Scientist: The target is a calcium-binding protein from Cyanophyceae, possibly just one domain: MGEDRITDFDIERDIILINRTTFTAIDSGDSFENVFATVTSNNDAATEDAVIVYNTDNGNLFYNQNGSDAGLGSGGVFVTLDNAPVVDADNFSFVG
The starting binder is a nanobody, numbered sequentially along its chain: QVQLQESGGGLVQAGGSLRLSCAASGGTSPPYVVAWFRQAPGKAREFAAGIDLYEGKTDYEDSVKGRFTISRDNAKNTMYLQMNSLKPEDTAVYYCAATANYGVVRLSDENEYDYWGKGTQVTVSS

A model of the two together, with the target as the first chain:
């Protein structure tokens, strides 16, 4: 429960580690800008092509397993950054 | 499961350099993040430097920034800490630490780390 919600994410210190063996829609050659997008509503996350979608209004991070297909496939919210910080490539590391 | 072995500690004059190594072995999955912590006599253990082993993002404690460099050798599953311009205040036992957890990680938070080495002594004489 607490591991799924981060109340004090620090954009200068914290890293979001994304395990490619779990998030299999992310290929090892993909650039961050091709796999990440932001939205301002949860409903919009389901229509994004990007594999990782961030709702800048509420801090939800979505795994969009099926890309541009309708819905999120087997994905969904995997972590919430309660302080809804501005995040970018420096805050992510793809591992696995 | 994962075992960490530090090496490279010793006695050095102020202004000198040392290079510490941390070799990881065992376990069913390799660690994703490794770090060095240090503990001077009579003080709490503190973060020195950390690195994620896949993309190489780093963090450093302010007092070592610019003097210490953490790096990795993916082929040898080994992390290094290059320590330059050493000061007597750097005297401590240096511990290697690692985790294979994913999600949100703060490299400087000692509670992130599941596996710890036994430590290697660094002594900087004036």
């Amino acid at each position: 429960m607490g591991e799924d919600r981060i109340t004090d994410f620090d954009i200068e210190r914290d890293i979001i580690l994304i395990n490619r063996t779990t998030f299999t829609a992310i290929d090892s050659g993909d650039s961050f800008e091709n796999v990440f997008a932001t939205v301002t509503s949860n409903n919009d996350a389901a229509t994004e092509d990007a594999v990782i979608v961030y709702n800048t209004d509420n801090g939800n991070l979505f795994y969009n397993q099926n890309g541009s297909d309708a819905g999120l496939g087997s994905g969904g919210v995997f972590v919430t950054l309660d302080n809804a910080p501005v995040v970018d490539a420096d805050n992510f590391s793809f591992v696995g | 499961q994962v075992q960490l072995q530090e090496s490279g500690g010793g006695l050095v004059q102020a202004g000198g350099s040392l290079r510490l190594s941390c070799a990881a072995s065992g376990g069913t999955s390799p660690p994703y993040v490794v770090a060095w912590f240090r503990q001077a006599p009579g003080k709490a253990r503190e973060f020195a430097a950390g690195i994620d082993l896949y993309e190489g993002k780093t963090d450093y404690e302010d007092s070592v920034k610019g003097r210490f460099t953490i790096s990795r050798d993916n082929a040898k599953n080994t992390m290094y800490l290059q320590m330059n311009s050493l000061k007597p205040e750097d005297t401590a036992v240096y511990y290697c630490a690692a985790t294979a957890n994913y999600g949100v990680v703060r490299l400087s938070d000692e509670n992130e780390y599941d596996y710890w080495g036994k430590g290697t002594q660094v002594t900087v004489s004036s």
Where do they meet?

Colleague: Mainly along the target's strands at Asp14 to Asn19 and Phe92 to Val95, and the nearby loops. All structures and binding effects here are computational inferences, not observations.

Scientist: How would you classify the predicted effect of Y54K, in CDR2?

Colleague: Strongly affinity-reducing. The binder's Tyr54 rests against the target's Val95 and Gly96, and with lysine no reliable pose emerges. A flexible, charged chain probably replaces that ring poorly.

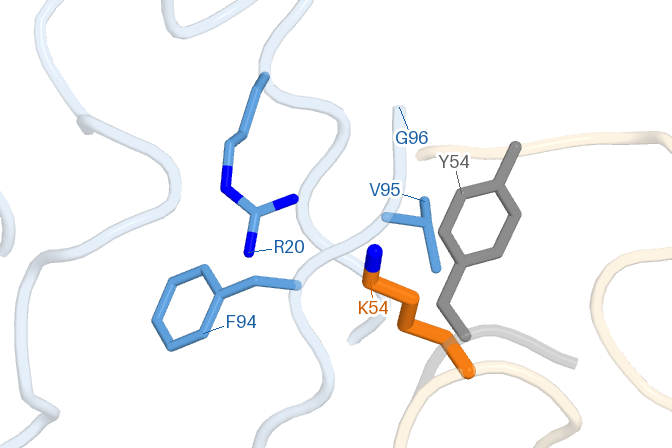
Y54K near the target's Val95 and Gly96, with the old side chain gray, the new one orange and target residues blue. Each close-up shows one of several predicted models, with close polar atoms joined by dashes; the text goes by what most predictions agree on, which may be fewer bonds.

Scientist: Does V104G, in CDR3, gain or lose affinity?

Colleague: It loses a great deal, by prediction. The binder's Val104 nestles against the target's Ile6, Phe9 and Asp14. Glycine has no side chain to fill that largely hydrophobic spot, and the complex becomes uncertain.

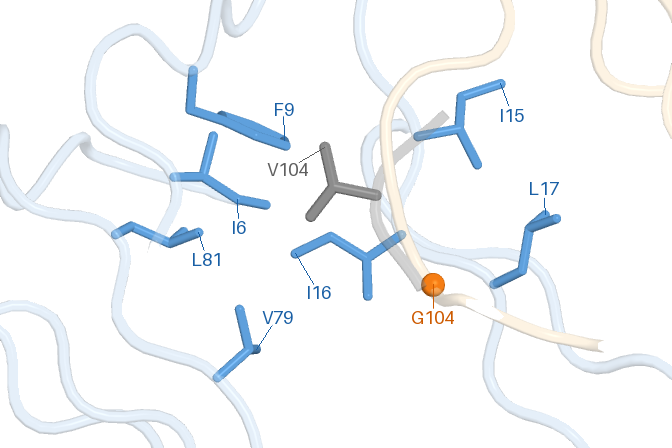
V104G with the target's Ile6, Phe9 and Ile16.

Scientist: Is G103R, next door, expected to bind worse?

Colleague: Yes, far worse. The binder's Gly103 makes a backbone hydrogen bond with the target's Leu17. Arginine yields no dependable pose, perhaps because this close approach leaves little room.

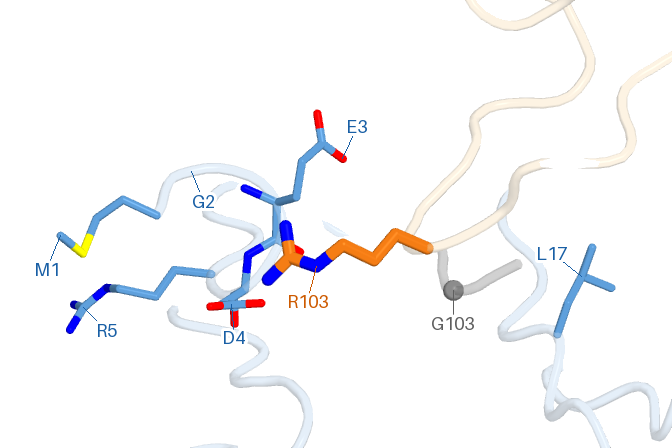
G103R laid onto the earlier pose, with the target's Asp4, Arg5 and Leu17.

Scientist: Tell me what D59R, in CDR2, does to affinity.

Colleague: It leaves predicted affinity about unchanged. The binder's Asp59 forms a salt bridge with the target's Arg13. Arginine instead pairs with the target's Asp90 and hydrogen-bonds to the backbone there and at Asp14. The trade seems even, and Asp59 stays.

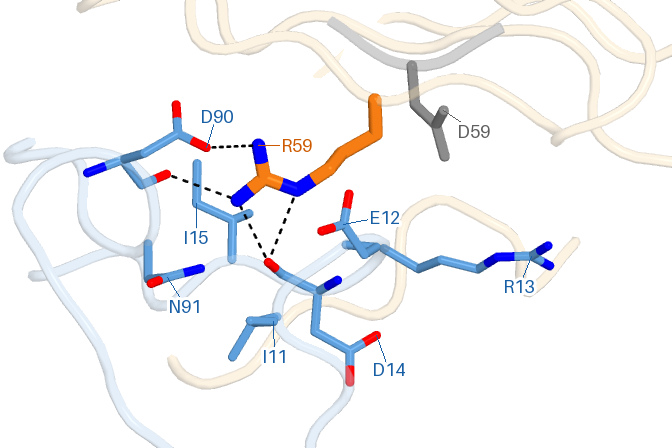
D59R with the target's Arg13, Asp14 and Asp90.

Scientist: True or false: Y54F changes binding very little.

Colleague: False; modelled binding deteriorates. Phenylalanine keeps contact with the target's Val95 but loses Gly96, suggesting that tyrosine's hydroxyl provides useful reach.

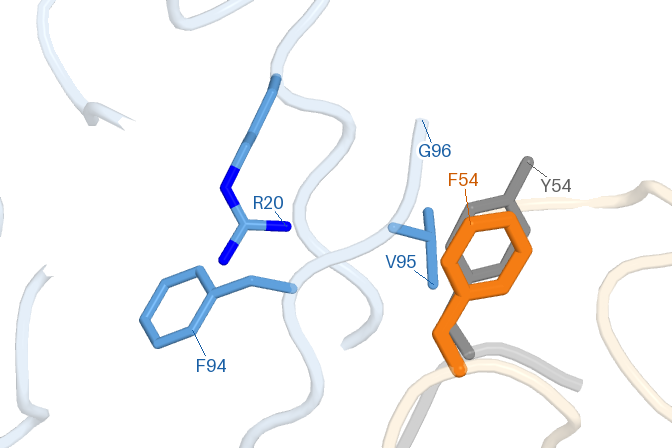
Y54F with the target's Val95 and Gly96.

Scientist: How would you classify Y102R, in CDR3?

Colleague: Affinity-reducing, in the prediction. The binder's Tyr102 lies against the target's Leu17 and Asn19, whereas arginine only grazes Asn19. The pose shifts, and the binder's Gly103 loses its backbone bond. A long, positive side chain appears unsuitable here.

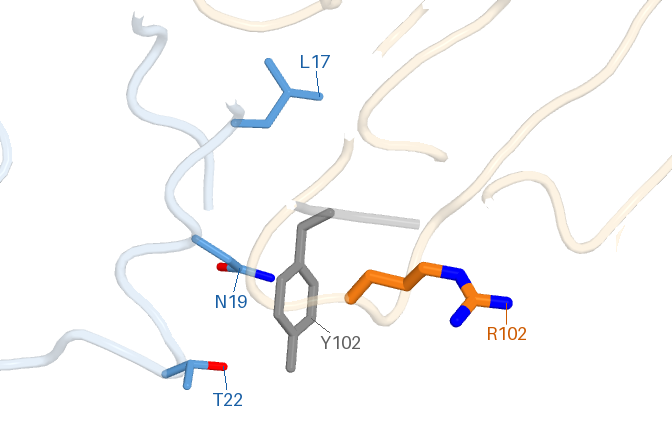
Y102R with the target's Leu17, Asn19 and Thr22.

Scientist: Does Y32W, in CDR1, gain or lose affinity?

Colleague: It is predicted to lose affinity. The binder's Tyr32 hydrogen-bonds to the target's Asn19 and touches Val95. Tryptophan keeps only Val95, and the binder's Tyr54 slips off the target's Gly96. The larger ring may crowd this corner.

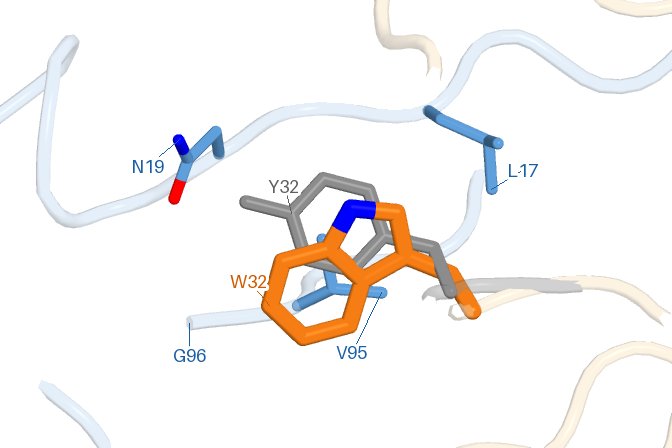
Y32W with the target's Asn19, Val95 and Gly96.

Scientist: Will Y32F together with D52E, in CDR2, bind worse?

Colleague: No, better, as computed. The binder's Phe32 gives up the hydrogen bond but packs against the target's Asn19, Val95 and Gly96. The longer Glu52 keeps aspartate's hydrogen bond to the target's Ser93 and adds packing there. Neither change can be credited alone, and both enter the best design so far.

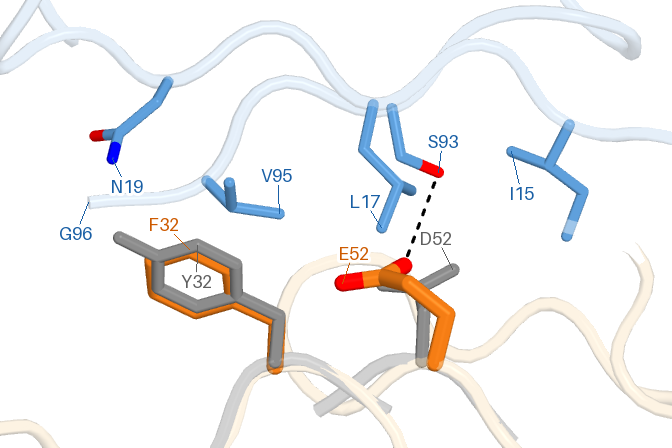
Y32F and D52E with the target's Asn19, Ser93, Val95 and Gly96.

Scientist: What does F32V then do to affinity?

Colleague: Predicted affinity stays about level. Valine only brushes the target's Leu17 and Val95, but the binder's Glu52 now reaches Leu17 and its Tyr102 reaches Val95, possibly compensating. Phe32 stays.

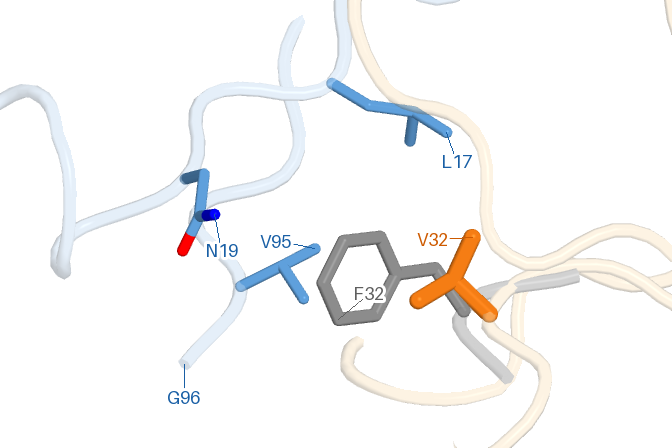
F32V with the target's Leu17, Asn19 and Val95.

Scientist: True or false: V104T makes little difference.

Colleague: False; predicted binding deteriorates sharply. Threonine still touches the target's Ile6 and Phe9, exchanging Asp14 for Ile16. The shape is similar to valine's, so the likely cost is a polar hydroxyl among hydrophobic side chains.

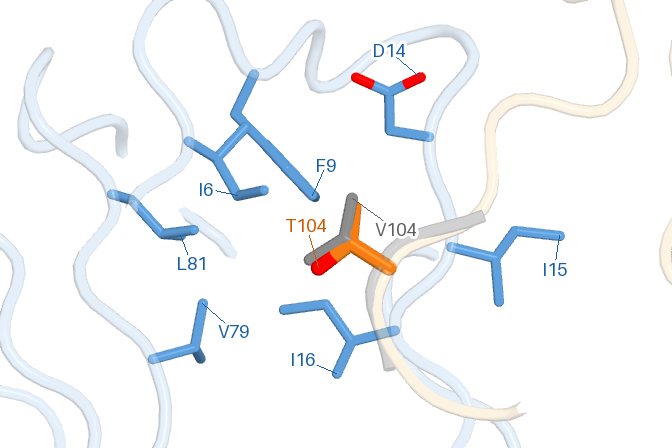
V104T with the target's Ile6, Phe9 and Ile16.

Scientist: How would you classify Y54V with V104Y?

Colleague: Affinity-reducing, as modelled. The binder's Val54 touches the target's Val95 but misses Gly96. Tyr104 retains valine's contacts and adds a hydrogen bond to the target's Asp14. The lost reach at 54 could explain the result, but the effects cannot be separated.

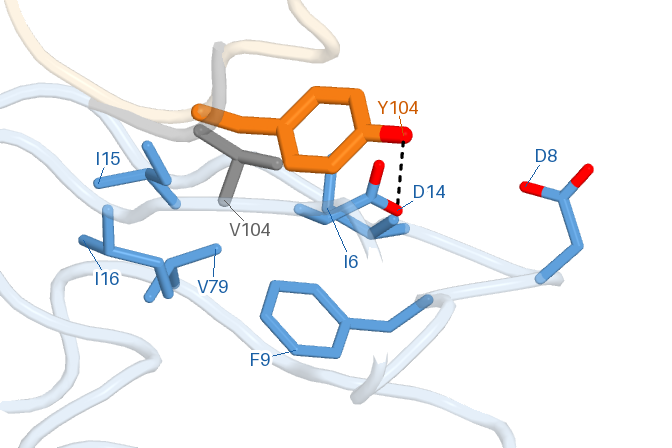
V104Y with the target's Ile6, Phe9 and Asp14.

Scientist: Does V104I with L107V, both in CDR3, gain or lose affinity?

Colleague: It loses heavily, by prediction, with no trustworthy pose. Isoleucine adds bulk where valine meets the target's Ile6 and Phe9, while Val107 shortens the side chain resting on the target's Ile15. Either could spoil the fit.

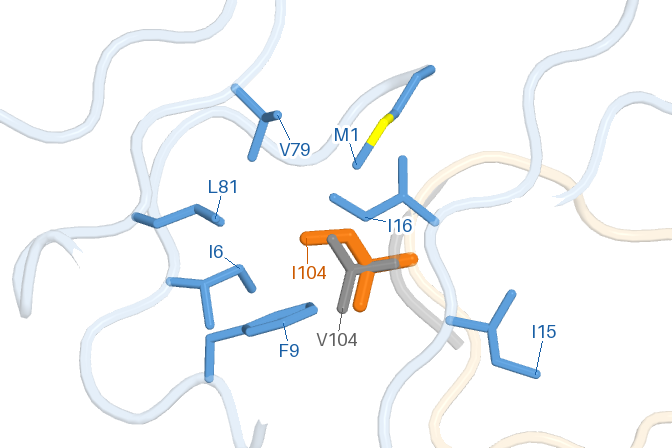
V104I with the target's Ile6, Phe9 and Ile15.

Scientist: Is Y54H expected to bind worse?

Colleague: Yes, worse. Histidine's smaller ring keeps the target's Val95 but falls short of Gly96, which the binder's Phe32 also loses. Having a polar ring is apparently not enough.

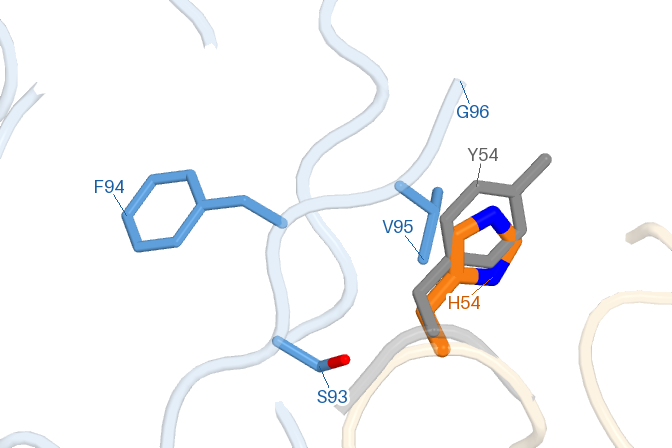
Y54H with the target's Val95 and Gly96.

Scientist: Tell me what L107Y does to affinity.

Colleague: It raises predicted affinity. Like leucine, the binder's Tyr107 packs against the target's Ile15, but its backbone also hydrogen-bonds to that of the target's Arg13. The framework's Tyr60 gains a backbone hydrogen bond to Arg13 too. The ring may seat the loop more favorably, and this candidate becomes the best design so far.

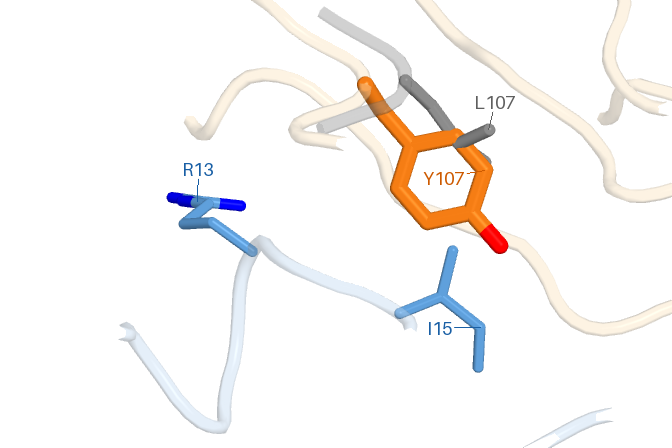
L107Y with the target's Arg13 and Ile15.

Scientist: True or false: F32L changes binding very little.

Colleague: True, in the prediction. Leucine leaves the target's Val95 and Gly96 for Leu17, while the binder's Tyr102 picks up Val95 and its Tyr54 hydrogen-bonds to Gly96's backbone. Neighbors again seem to compensate, and Phe32 stays.

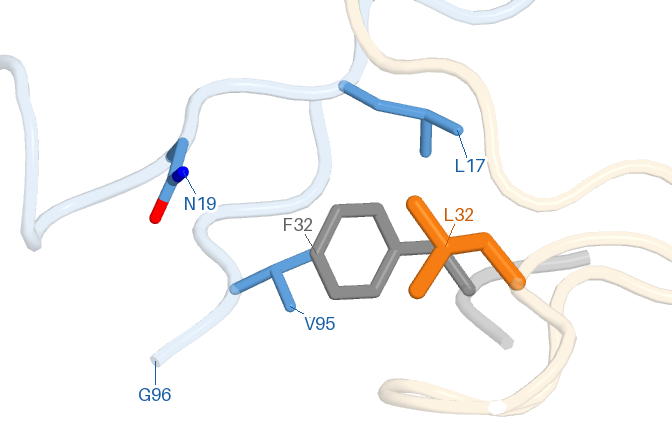
F32L with the target's Leu17, Val95 and Gly96.

Scientist: How would you classify K57N, in CDR2, with Y102K?

Colleague: Strongly affinity-reducing, as computed, and no convincing pose remains. The binder's Lys57 hydrogen-bonds to the target's backbone at Ala89 and Phe92, a reach asparagine probably lacks. Lys102 replaces a tyrosine contacting the target's Leu17, Asn19 and Thr22 with a positive charge, as arginine did. Either change could be responsible.

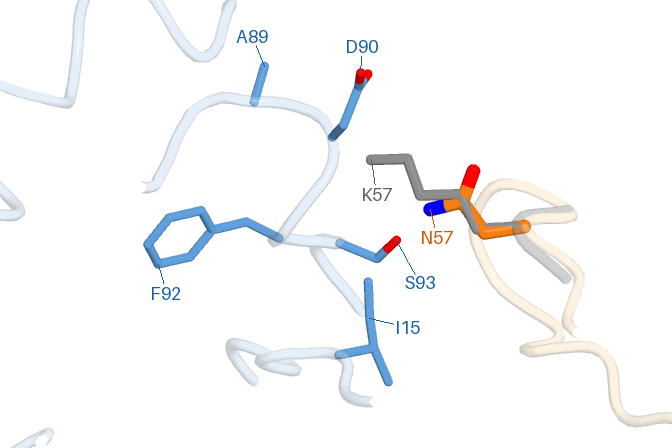
K57N laid onto the earlier pose, with the target's Ala89, Asp90 and Phe92.

Scientist: On the best design so far, does Y54F gain or lose affinity?

Colleague: It again loses predicted affinity. Phenylalanine holds the target's Val95 without Gly96, and new contacts from the binder's Tyr102 to the target's Asn19 and Val95 apparently cannot make up for that.

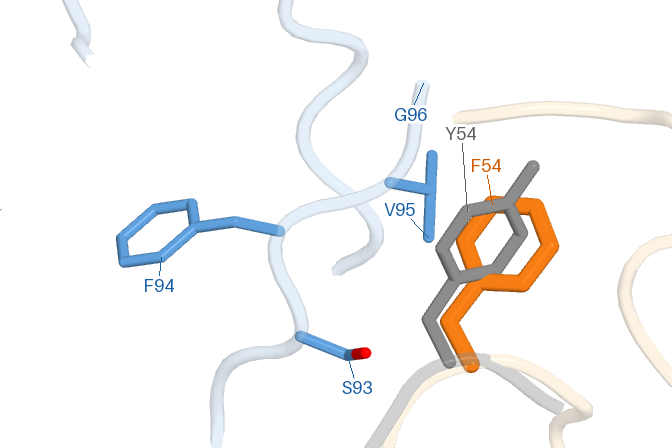
Y54F with the target's Phe94, Val95 and Gly96.

Scientist: Is Y102D going to bind worse?

Colleague: No, it is predicted to bind better, and it is carried forward. Aspartate gives up the target's Leu17 and Thr22 but hydrogen-bonds to Asn19, while the binder's Phe32 takes over Leu17. A short hydrogen-bond acceptor plausibly suits Asn19's amide. Farther away, the binder's Lys65 no longer sits near the target's like-charged Arg13, which may also help.

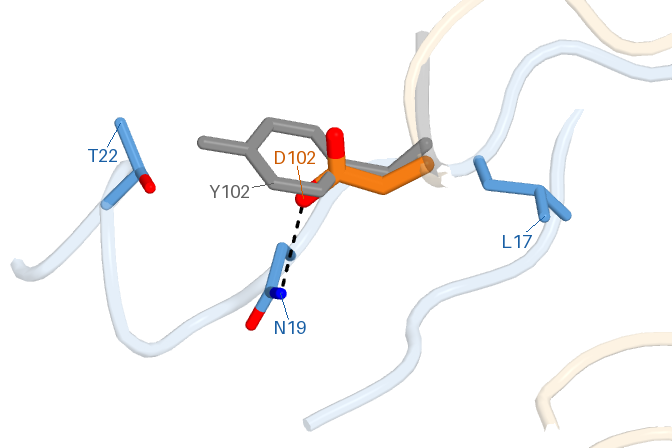
Y102D with the target's Leu17, Asn19 and Thr22.

Scientist: Which design is best overall?

Colleague: The one carrying Y32F, D52E, L107Y and Y102D, with a confidently modelled interface and far better predicted binding than the start: QVQLQESGGGLVQAGGSLRLSCAASGGTSPPFVVAWFRQAPGKAREFAAGIELYEGKTDYEDSVKGRFTISRDNAKNTMYLQMNSLKPEDTAVYYCAATANDGVVRYSDENEYDYWGKGTQVTVSS

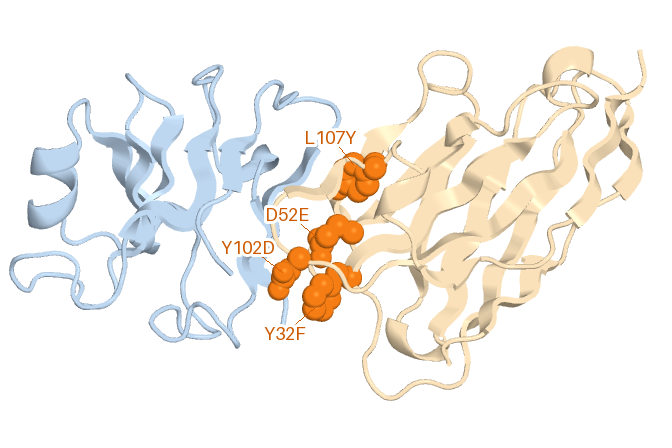
The final complex, target pale blue and binder pale orange, with side chains that differ from the start as orange spheres.

Scientist: What does this target want from a binder?

Colleague: The predictions favor a CDR3 whose Gly103, Val105 and Tyr107 pair backbone to backbone with the target's Leu17, Ile15 and Arg13. They favor valine at 104 against the target's Ile6 and Phe9, and aspartate at 102 facing Asn19.

In CDR2, they favor Tyr54 reaching the target's Val95 and Gly96. The best design also keeps Lys57 on the target's backbone and Glu52 at Ser93, though neither is changed alone. There is more freedom at binder position 59, which accepts aspartate or arginine, and at 32, where phenylalanine, leucine and valine fare similarly.

They argue against tryptophan at 32, replacing Tyr54, a long positive side chain at 102 or 103, and glycine or threonine at 104.